# Designing a minibinder against a YafQ family toxin

The target is a type II toxin-antitoxin system YafQ family toxin from Gammaproteobacteria.

Target sequence: MPALIEAMTRLFHGGVLPASYRDHALQCEQWDGARELHIGGDFLLVYRHSPSQNLLTFIDIGTHSELFG

Starting binder sequence: MTIEELVEEIKKKKGRERMRLMMKLAIMVLKEFFRKRRSKKVESIEFKETKKKAILIIKQLEKIADKEEKELLKQLLKVVEQV

Here is the predicted structure of the unmutated complex.
């Protein structure tokens, strides 16, 4: 469960996330430009990264049901 | 929602919802620390007070945390203390 701290640290420093995080773009139109990654325990970290603006925004955290249901 | 308001909500909840709120707290704390570290404000009085406040909050929450929550808080504390 402590993967959240590692994931945020890696994202903030611009490092490549391990494949186990399954980082990918959200395909829902209301979340356009957002990505999600898996931090264990069915929790997802939702964030937005604008490379052109060098901007990283952490949006929310929760289970799939809590975020999208 | 402020960090203080989130701490009060954490005290009211248990189980999975409390873990979710603790993860939100970790996000808020790390956003502040990484932003200030990038701007080189780590020597400011404001940053030192922010760090001290975060450490106190983390230690307070450890007293009520279950095993998984304690692991999260310990990792958060480690990052905060290294700054």
């Amino acid at each position: 469960m402590p993967a959240l701290i590692e994931a945020m640290t890696r994202l903030f420093h611009g490092g490549v996330l391990p494949a186990s995080y399954r980082d990918h773009a959200l395909q829902c139109e209301q979340w356009d430009g957002a990505r999600e990654l898996h931090i264990g325990g069915d929790f997802l970290l939702v964030y937005r990264h604008s490379p052109s603006q060098n901007l990283l925004t952490f949006i929310d955290i929760g289970t799939h049901s809590e975020l999208f249901g | 929602m402020t960090i203080e308001e989130l701490v009060e909500e954490i005290k009211k909840k248990k189980g999975r919802e409390r873990m979710r709120l603790m993860m939100k707290l970790a996000i808020m704390v790390l956003k502040e620390f990484f932003r200030k570290r990038r701007s080189k404000k780590v020597e400011s009085i404001e940053f030192k007070e922010t760090k001290k406040k975060a450490i106190l909050i983390i230690k307070q929450l450890e007293k009520i945390a279950d095993k998984e929550e304690k692991e999260l808080l310990k990792q958060l504390l480690k990052v905060v203390e290294q700054v």

All structures and binding effects described here are computational predictions, and none is a laboratory measurement.

## Design 1

What does R38Q, in the binder's second helix, do?

It is predicted to leave binding about the same as in the starting design, which serves as the reference until a better one replaces it. R38 rests against target F12, whereas the shorter, neutral glutamine finds no lasting partner. That contact appears dispensable here, and the substitution is not kept.

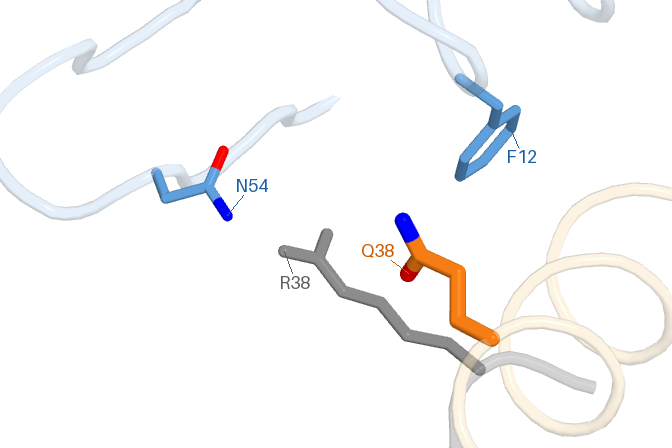
R38Q near target F12 and N54, with the old side chain in gray, the new one in orange and target residues in blue. Each close-up shows one of several predicted models, with close polar atoms joined by dashes; the text counts only contacts that most of the models share.

## Design 2

How does the binder fare with K24N/L72M/Q75Y/L76Y, spread over helices 2 and 4?

The combination is predicted to diminish binding greatly. In the reference, K24 forms a salt bridge with target D60 and touches target I61. Binder L72, Q75 and L76 gather around target I5, with Q75 also reaching target P2.

The variant cannot be placed reliably on the target, so its contacts are unknown. Removing a charge pair and crowding target I5 with tyrosines are both plausible causes.

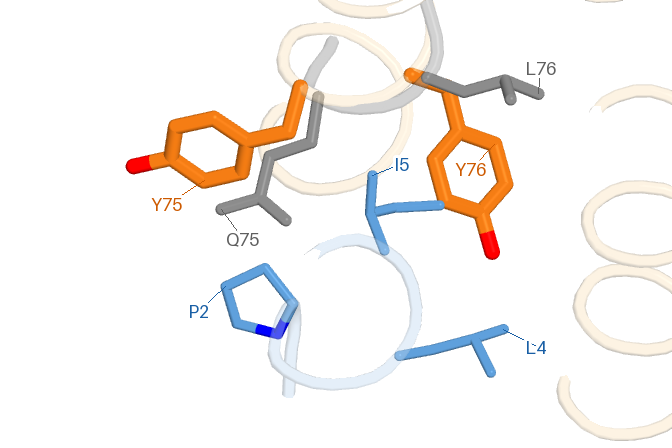
Q75Y and L76Y beside target P2, L4 and I5, with the variant overlaid on the reference pose.

## Design 3

What follows from I27V, which removes one carbon from a side chain in helix 2?

This substitution is predicted to boost binding. I27 lies against target M8, F58 and I61. Valine keeps M8 and I61 but trades F58 for target L4. Farther along the helix, binder F34 gains target M8 and F58, and binder K36 hydrogen bonds to the backbone of target F12.

In exchange, binder M19 leaves target F43, and binder R20 loses its salt bridge to target D60 and its hydrogen bond to the target I61 backbone. The smaller side chain may let the helix settle differently against the hydrophobic surface. I27V joins the reference.

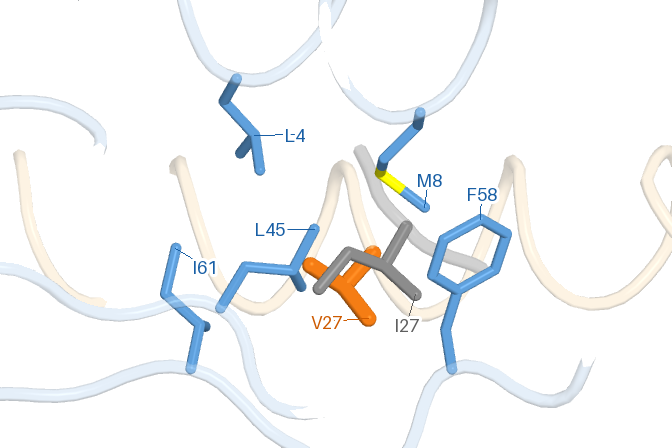
I27V among target L4, M8, L45, F58 and I61.

## Design 4

Does Q60E, which adds a negative charge to binder helix 3, matter?

Predicted binding hardly moves. Neither glutamine nor glutamate holds a contact with the target, which probably explains the indifference. The reference keeps Q60.

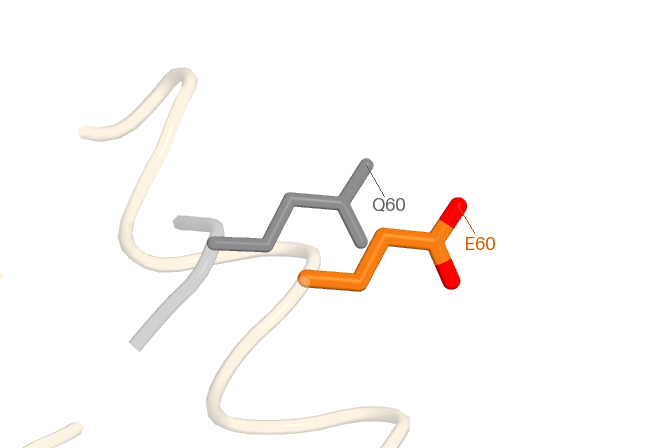
Q60E, with no target residue close enough to draw.

## Design 5

What happens when K36R swaps one positive side chain for another in helix 2?

Binding is expected to stay much the same. Besides its hydrogen bond to the target F12 backbone, K36 touches target F12, N54, L55 and L56. Arginine maintains none of these interactions, which suggests that they contribute little, however convincing they look. K36 stays.

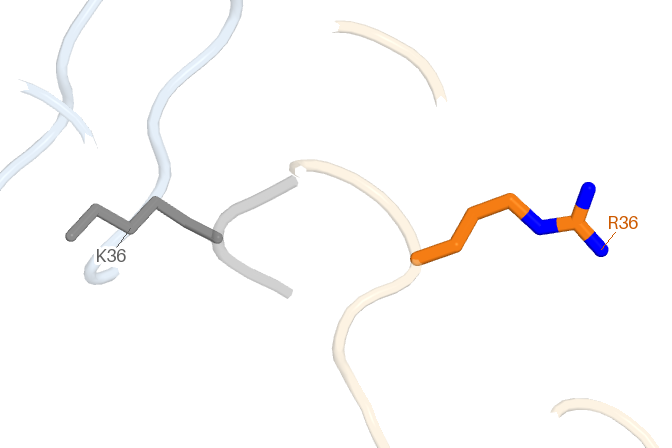
K36R, with the old binder overlaid on the new pose and no target residue near enough to show.

## Design 6

How does F34K, in helix 2, affect the complex?

It is predicted to diminish binding sharply. The F34 ring nestles among target M8, T9, F12 and F58, spanning a helix and a strand. With lysine, no dependable bound arrangement emerges. A flexible, charged side chain is probably a poor replacement for a flat ring in this mostly nonpolar pocket.

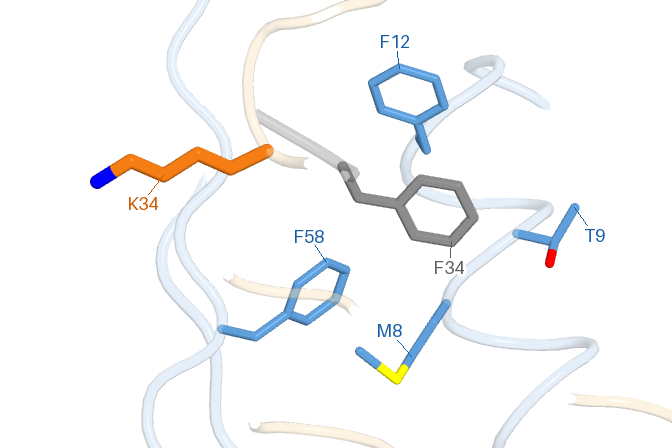
F34K with target M8, T9, F12 and F58, the variant superimposed on the reference pose.

## Design 7

What is the effect of L30T, in the same helix?

Threonine here is predicted to diminish binding. Leucine reaches target I5 and M8, while the shorter, more polar threonine reaches only M8. Binder F34 also loses target M8, and binder K36 loses target N54 and its hydrogen bond to target F12. L30 may therefore support neighboring packing as well as its own, and it is retained.

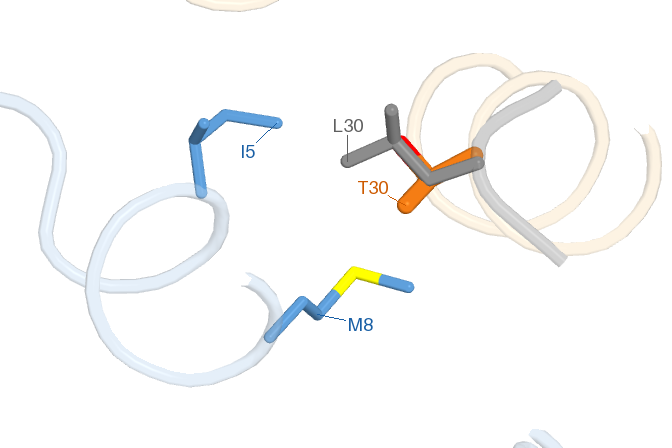
L30T beside target I5 and M8.

## Design 8

What comes of making R16Y/V27G/F33R/F34L together in helix 2?

Together they are predicted to diminish binding severely. In the reference, R16 hydrogen bonds to the backbone of target G41, V27 meets target L4, M8 and I61, F33 only grazes target F12, and F34 fills its pocket.

The variant's position on the target is uncertain. Glycine removes a side chain and tends to loosen helices, and leucine lacks the aromatic ring, but no single substitution can be blamed from this design.

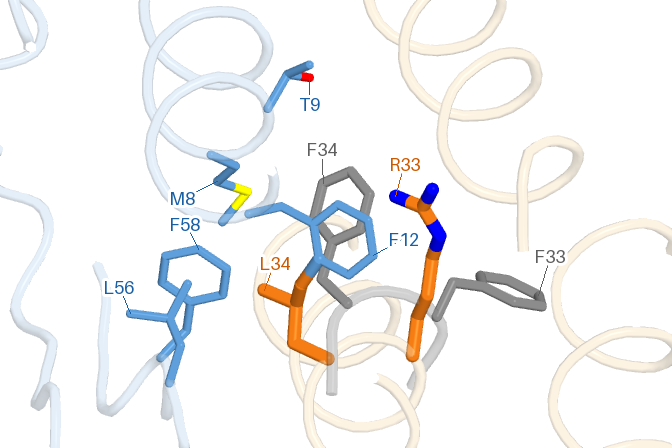
F34L and F33R with target M8, T9, F12, L56 and F58.

## Design 9

Where does R16H/F34M/K36I/Q75V, in helices 2 and 4, leave the binder?

This set is predicted to diminish binding by a wide margin. It replaces the binder residues that meet target G41 (R16), the pocket between target M8 and F58 (F34), target F12 and its neighbors (K36), and target P2 and I5 (Q75). No trustworthy pose is available to show new contacts. Losing the F34 ring is a reasonable suspect given design 6, although the other substitutions may contribute.

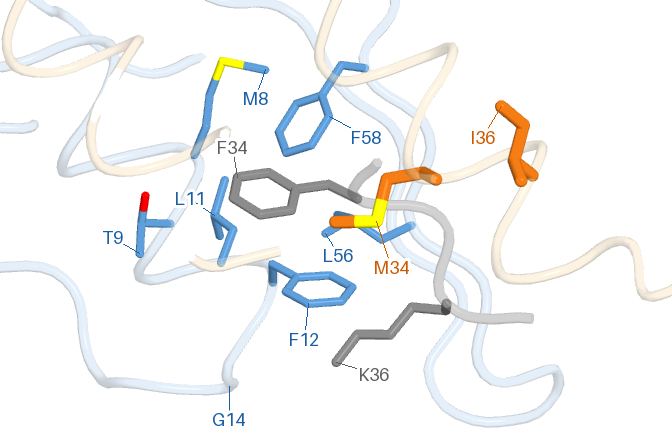
F34M and K36I near target M8, T9, L11, F12, G14, L56 and F58, with the variant placed on the reference pose.

## Design 10

How does K24H, in helix 2, compare with the reference?

The swap is predicted to diminish binding. Histidine preserves lysine's packing and backbone hydrogen bond with target I61, but loses the salt bridge to target D60. Being shorter and mostly uncharged, it is probably a weaker partner for that aspartate. Binder F34 and K36 also shed the same contacts as in design 7, so charge may not be the whole explanation. K24 remains.

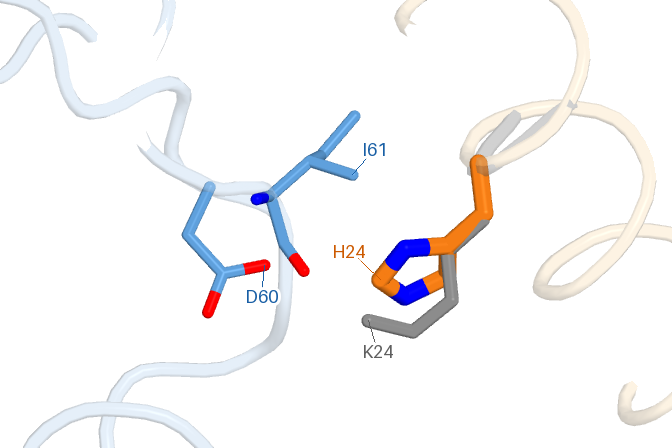
K24H next to target D60 and I61.

## Design 11

What does the charge reversal K31D do in helix 2?

Reversing this charge is predicted to boost binding. K31 merely brushes target M8, F58 and I59, whereas aspartate sits against F58 and hydrogen bonds to its backbone. A short carboxylate is well suited to accepting a hydrogen bond from an exposed strand amide, which may explain the gain.

Nearby, binder V27 picks up target L45 and F58, and binder R37 meets target F12. Binder R20 and K24 lose their packing against target F43 and I61, respectively, and binder K36 loses its hydrogen bond to target F12. The reference now carries I27V/K31D.

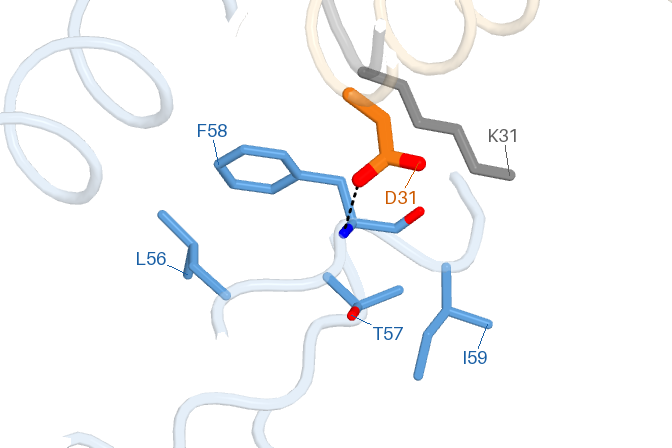
K31D alongside target L56, T57, F58 and I59.

## Design 12

What results from F33L/R37H/S39L/L72F, in helices 2 and 4?

The group is predicted to boost binding. In helix 4, L72 touches only target I5, while phenylalanine extends across target M1, L4 and I5. H37 keeps arginine's contact with target F12, and binder positions 33 and 39 have no persistent partner before or after. Binder K24 regains target I61, while V27 loses target L45 and L30 loses target I5.

Broader hydrophobic coverage by F72 is an appealing explanation, but its effect is not isolated. All four substitutions enter the reference.

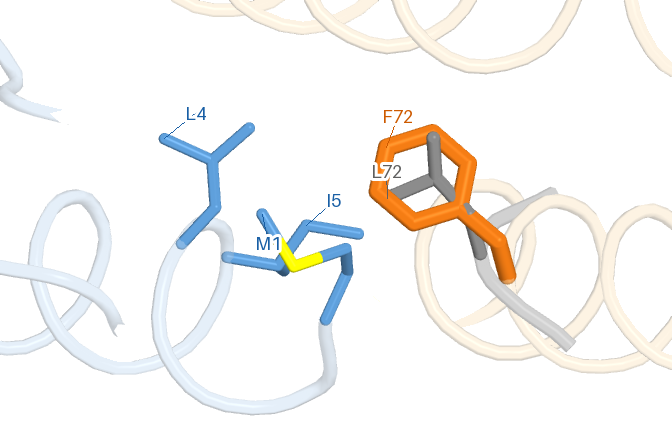
L72F with target M1, L4 and I5.

## Design 13

What happens when D31K is made in this new reference?

Restoring lysine is predicted to diminish binding. It still leans on target F58, but the backbone hydrogen bond disappears, with no other contact changing. This supports the inference that the hydrogen bond gives aspartate its advantage, and D31 is kept.

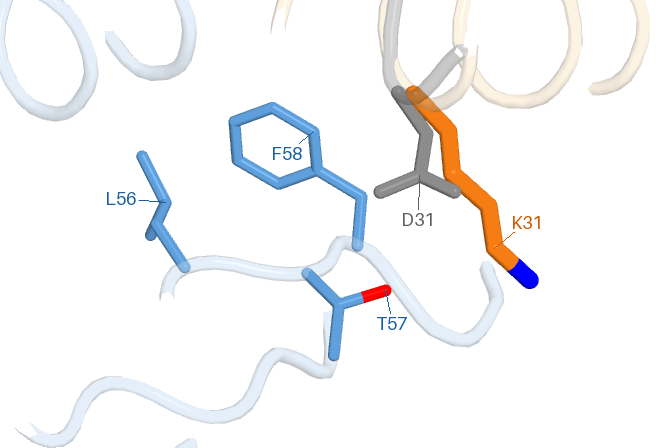
D31K beside target L56, T57 and F58.

## Design 14

How does the binder respond to V27P/D31A/R38E/F72Y, in helices 2 and 4?

These substitutions are predicted to diminish binding substantially. P27 keeps target M8 and F58 but loses L4 and I61, and A31 lacks the hydrogen bond to target F58. Where R38 lies against target F12 and L56, glutamate only skims F12 and N54. Y72 retains just target M1, and binder M23 loses target L4.

Proline may also distort helix 2. With contacts eroding at every changed site, the cost cannot be assigned to any one.

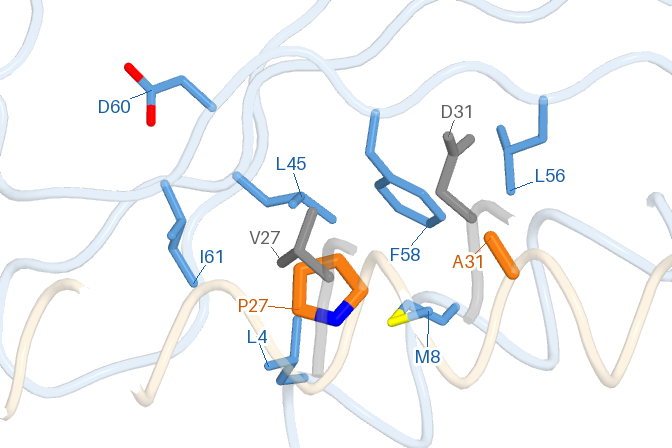
V27P and D31A with target L4, M8, L45, L56, F58, D60 and I61.

## Design 15

Does V29I, adding one carbon in helix 2, make a difference?

The prediction is for essentially unchanged binding. Although this helix carries most of the interface, neither residue at position 29 engages the target steadily, so the extra carbon presumably has nothing to cover. V29 stays.

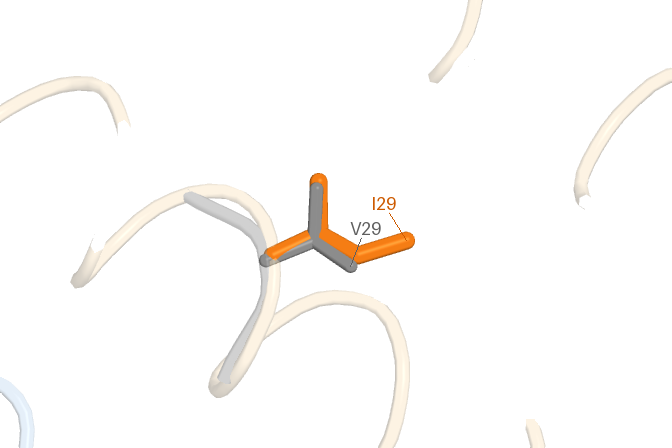
V29I, with no target residue within drawing distance.

## Design 16

What does F34L, in helix 2, do on its own?

Alone, it is predicted to diminish binding greatly. Leucine still meets target F12 and F58 but no longer reaches target M8 and T9. Hydrophobic character thus seems insufficient, and the pocket appears to need the size and flat shape of the ring. This fits the outcomes of designs 6, 8 and 9, which also remove F34.

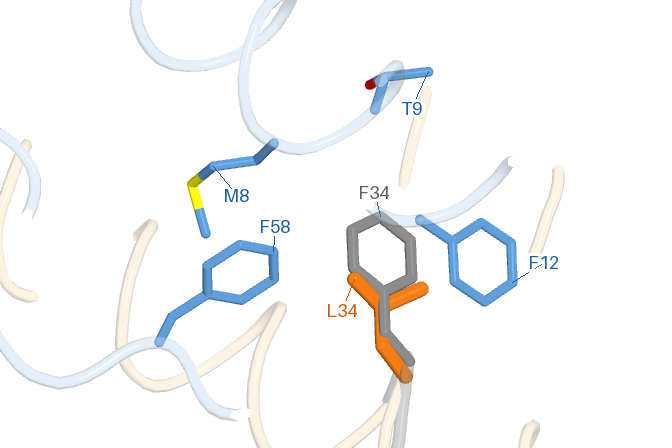
F34L among target M8, T9, F12 and F58.

## Design 17

What is the consequence of K74N, which removes a charge from helix 4?

Modelled binding holds roughly level. Unlike its binder neighbor Q75, position 74 makes no sustained target contact with either side chain, so its charge probably matters little. The reference is unchanged.

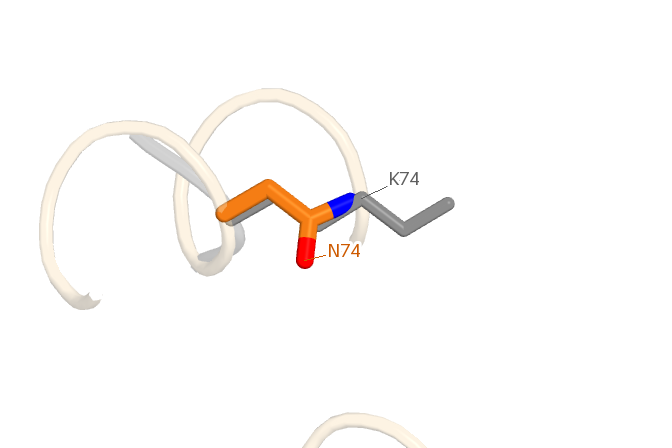
K74N, with no target residue close enough to appear.

## Design 18

How does V27A/D31K/F72L/Q75I, across helices 2 and 4, turn out?

It is predicted to diminish binding markedly. A27 keeps target L4 and I61 but loses M8 and F58, and K31 gives up the hydrogen bond to target F58. L72 touches target P2 and I5 instead of M1, L4 and I5. I75 adds target M1 but forfeits glutamine's hydrogen bond to the target P2 backbone.

Binder L30 regains target I5, yet M23 loses target I61 and K24 loses its salt bridge to target D60. The losses probably accumulate. Alanine may be too small at position 27, though this design does not test that separately.

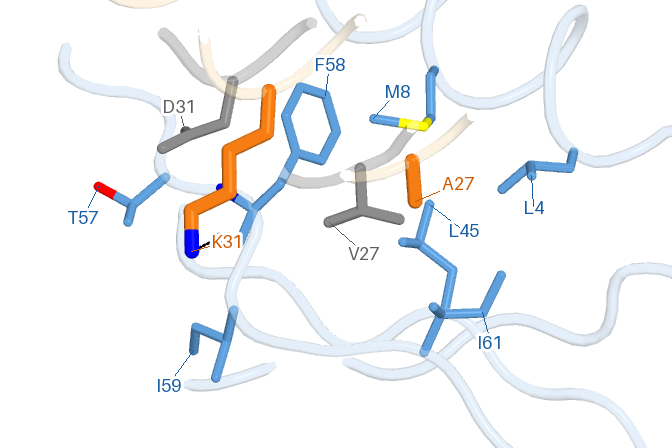
V27A and D31K with target L4, M8, L45, T57, F58, I59 and I61.

## Design 19

What does the charge reversal E62K do in binder helix 3?

It is predicted to leave binding about where it is. Neither side chain has a stable contact with the target, in keeping with the indifference of nearby binder position 60. The substitution is not carried forward.

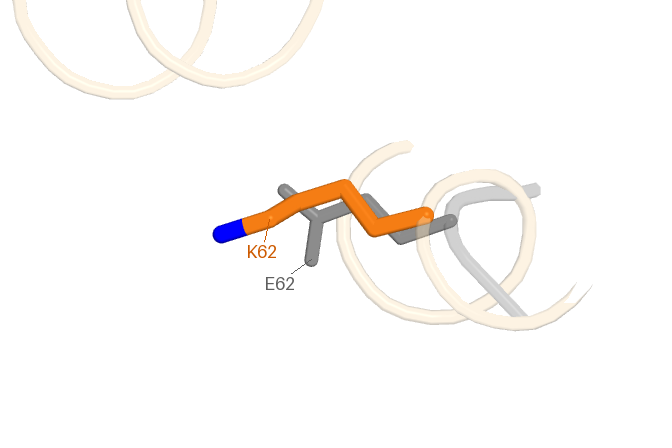
E62K, with no target residue near enough to include.

## What the target wants from a binder

The best overall is design 12, which carries I27V/K31D/F33L/R37H/S39L/L72F. It has a confidently modelled interface and is predicted to bind far better than the starting design.

Final binder sequence: MTIEELVEEIKKKKGRERMRLMMKLAVMVLDELFRKHRLKKVESIEFKETKKKAILIIKQLEKIADKEEKEFLKQLLKVVEQV

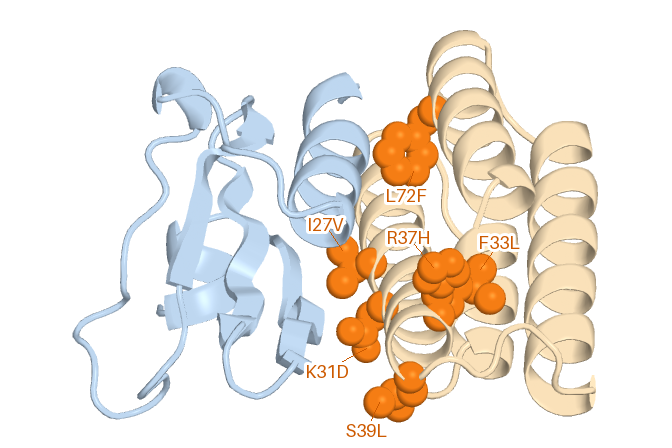
The whole final complex, with the target in pale blue, the binder in pale orange and side chains that differ from the start as orange spheres.

The predictions favor a hydrophobic stripe along binder helix 2, with each side chain sized to its site. The clearest preference is for phenylalanine at position 34, against target M8, T9, F12 and F58. At position 27, valine does better than isoleucine, and ends up among target L4, M8, F58 and I61. At position 30, leucine does better than threonine beside target M8. Binder M23 extends the stripe to target M1, L4, F43 and I61, although no alternative is tested.

Polar residues are favored where they have a specific partner: binder K24 with target D60, and binder D31 with the backbone of target F58. Binder R20 also pairs with target E66, but is never varied. From helix 4, F72, Q75, L76 and V79 cover target I5, with F72 reaching target M1 and L4 and Q75 bonding to the target P2 backbone. The support for F72, Q75 and L76 comes only from combined substitutions.

The predictions argue against replacing the F34 ring, putting a small polar residue at position 30, or giving up the K24 salt bridge or the D31 hydrogen bond. Glycine, proline and alanine at position 27, and tyrosines on the contact face of helix 4, also deserve caution, although they appear only in combinations. The single substitutions at binder positions 29, 36, 38, 60, 62 and 74 change predicted binding little, so the favored approach is to fit the hydrophobic face closely and satisfy the polar groups along its edge.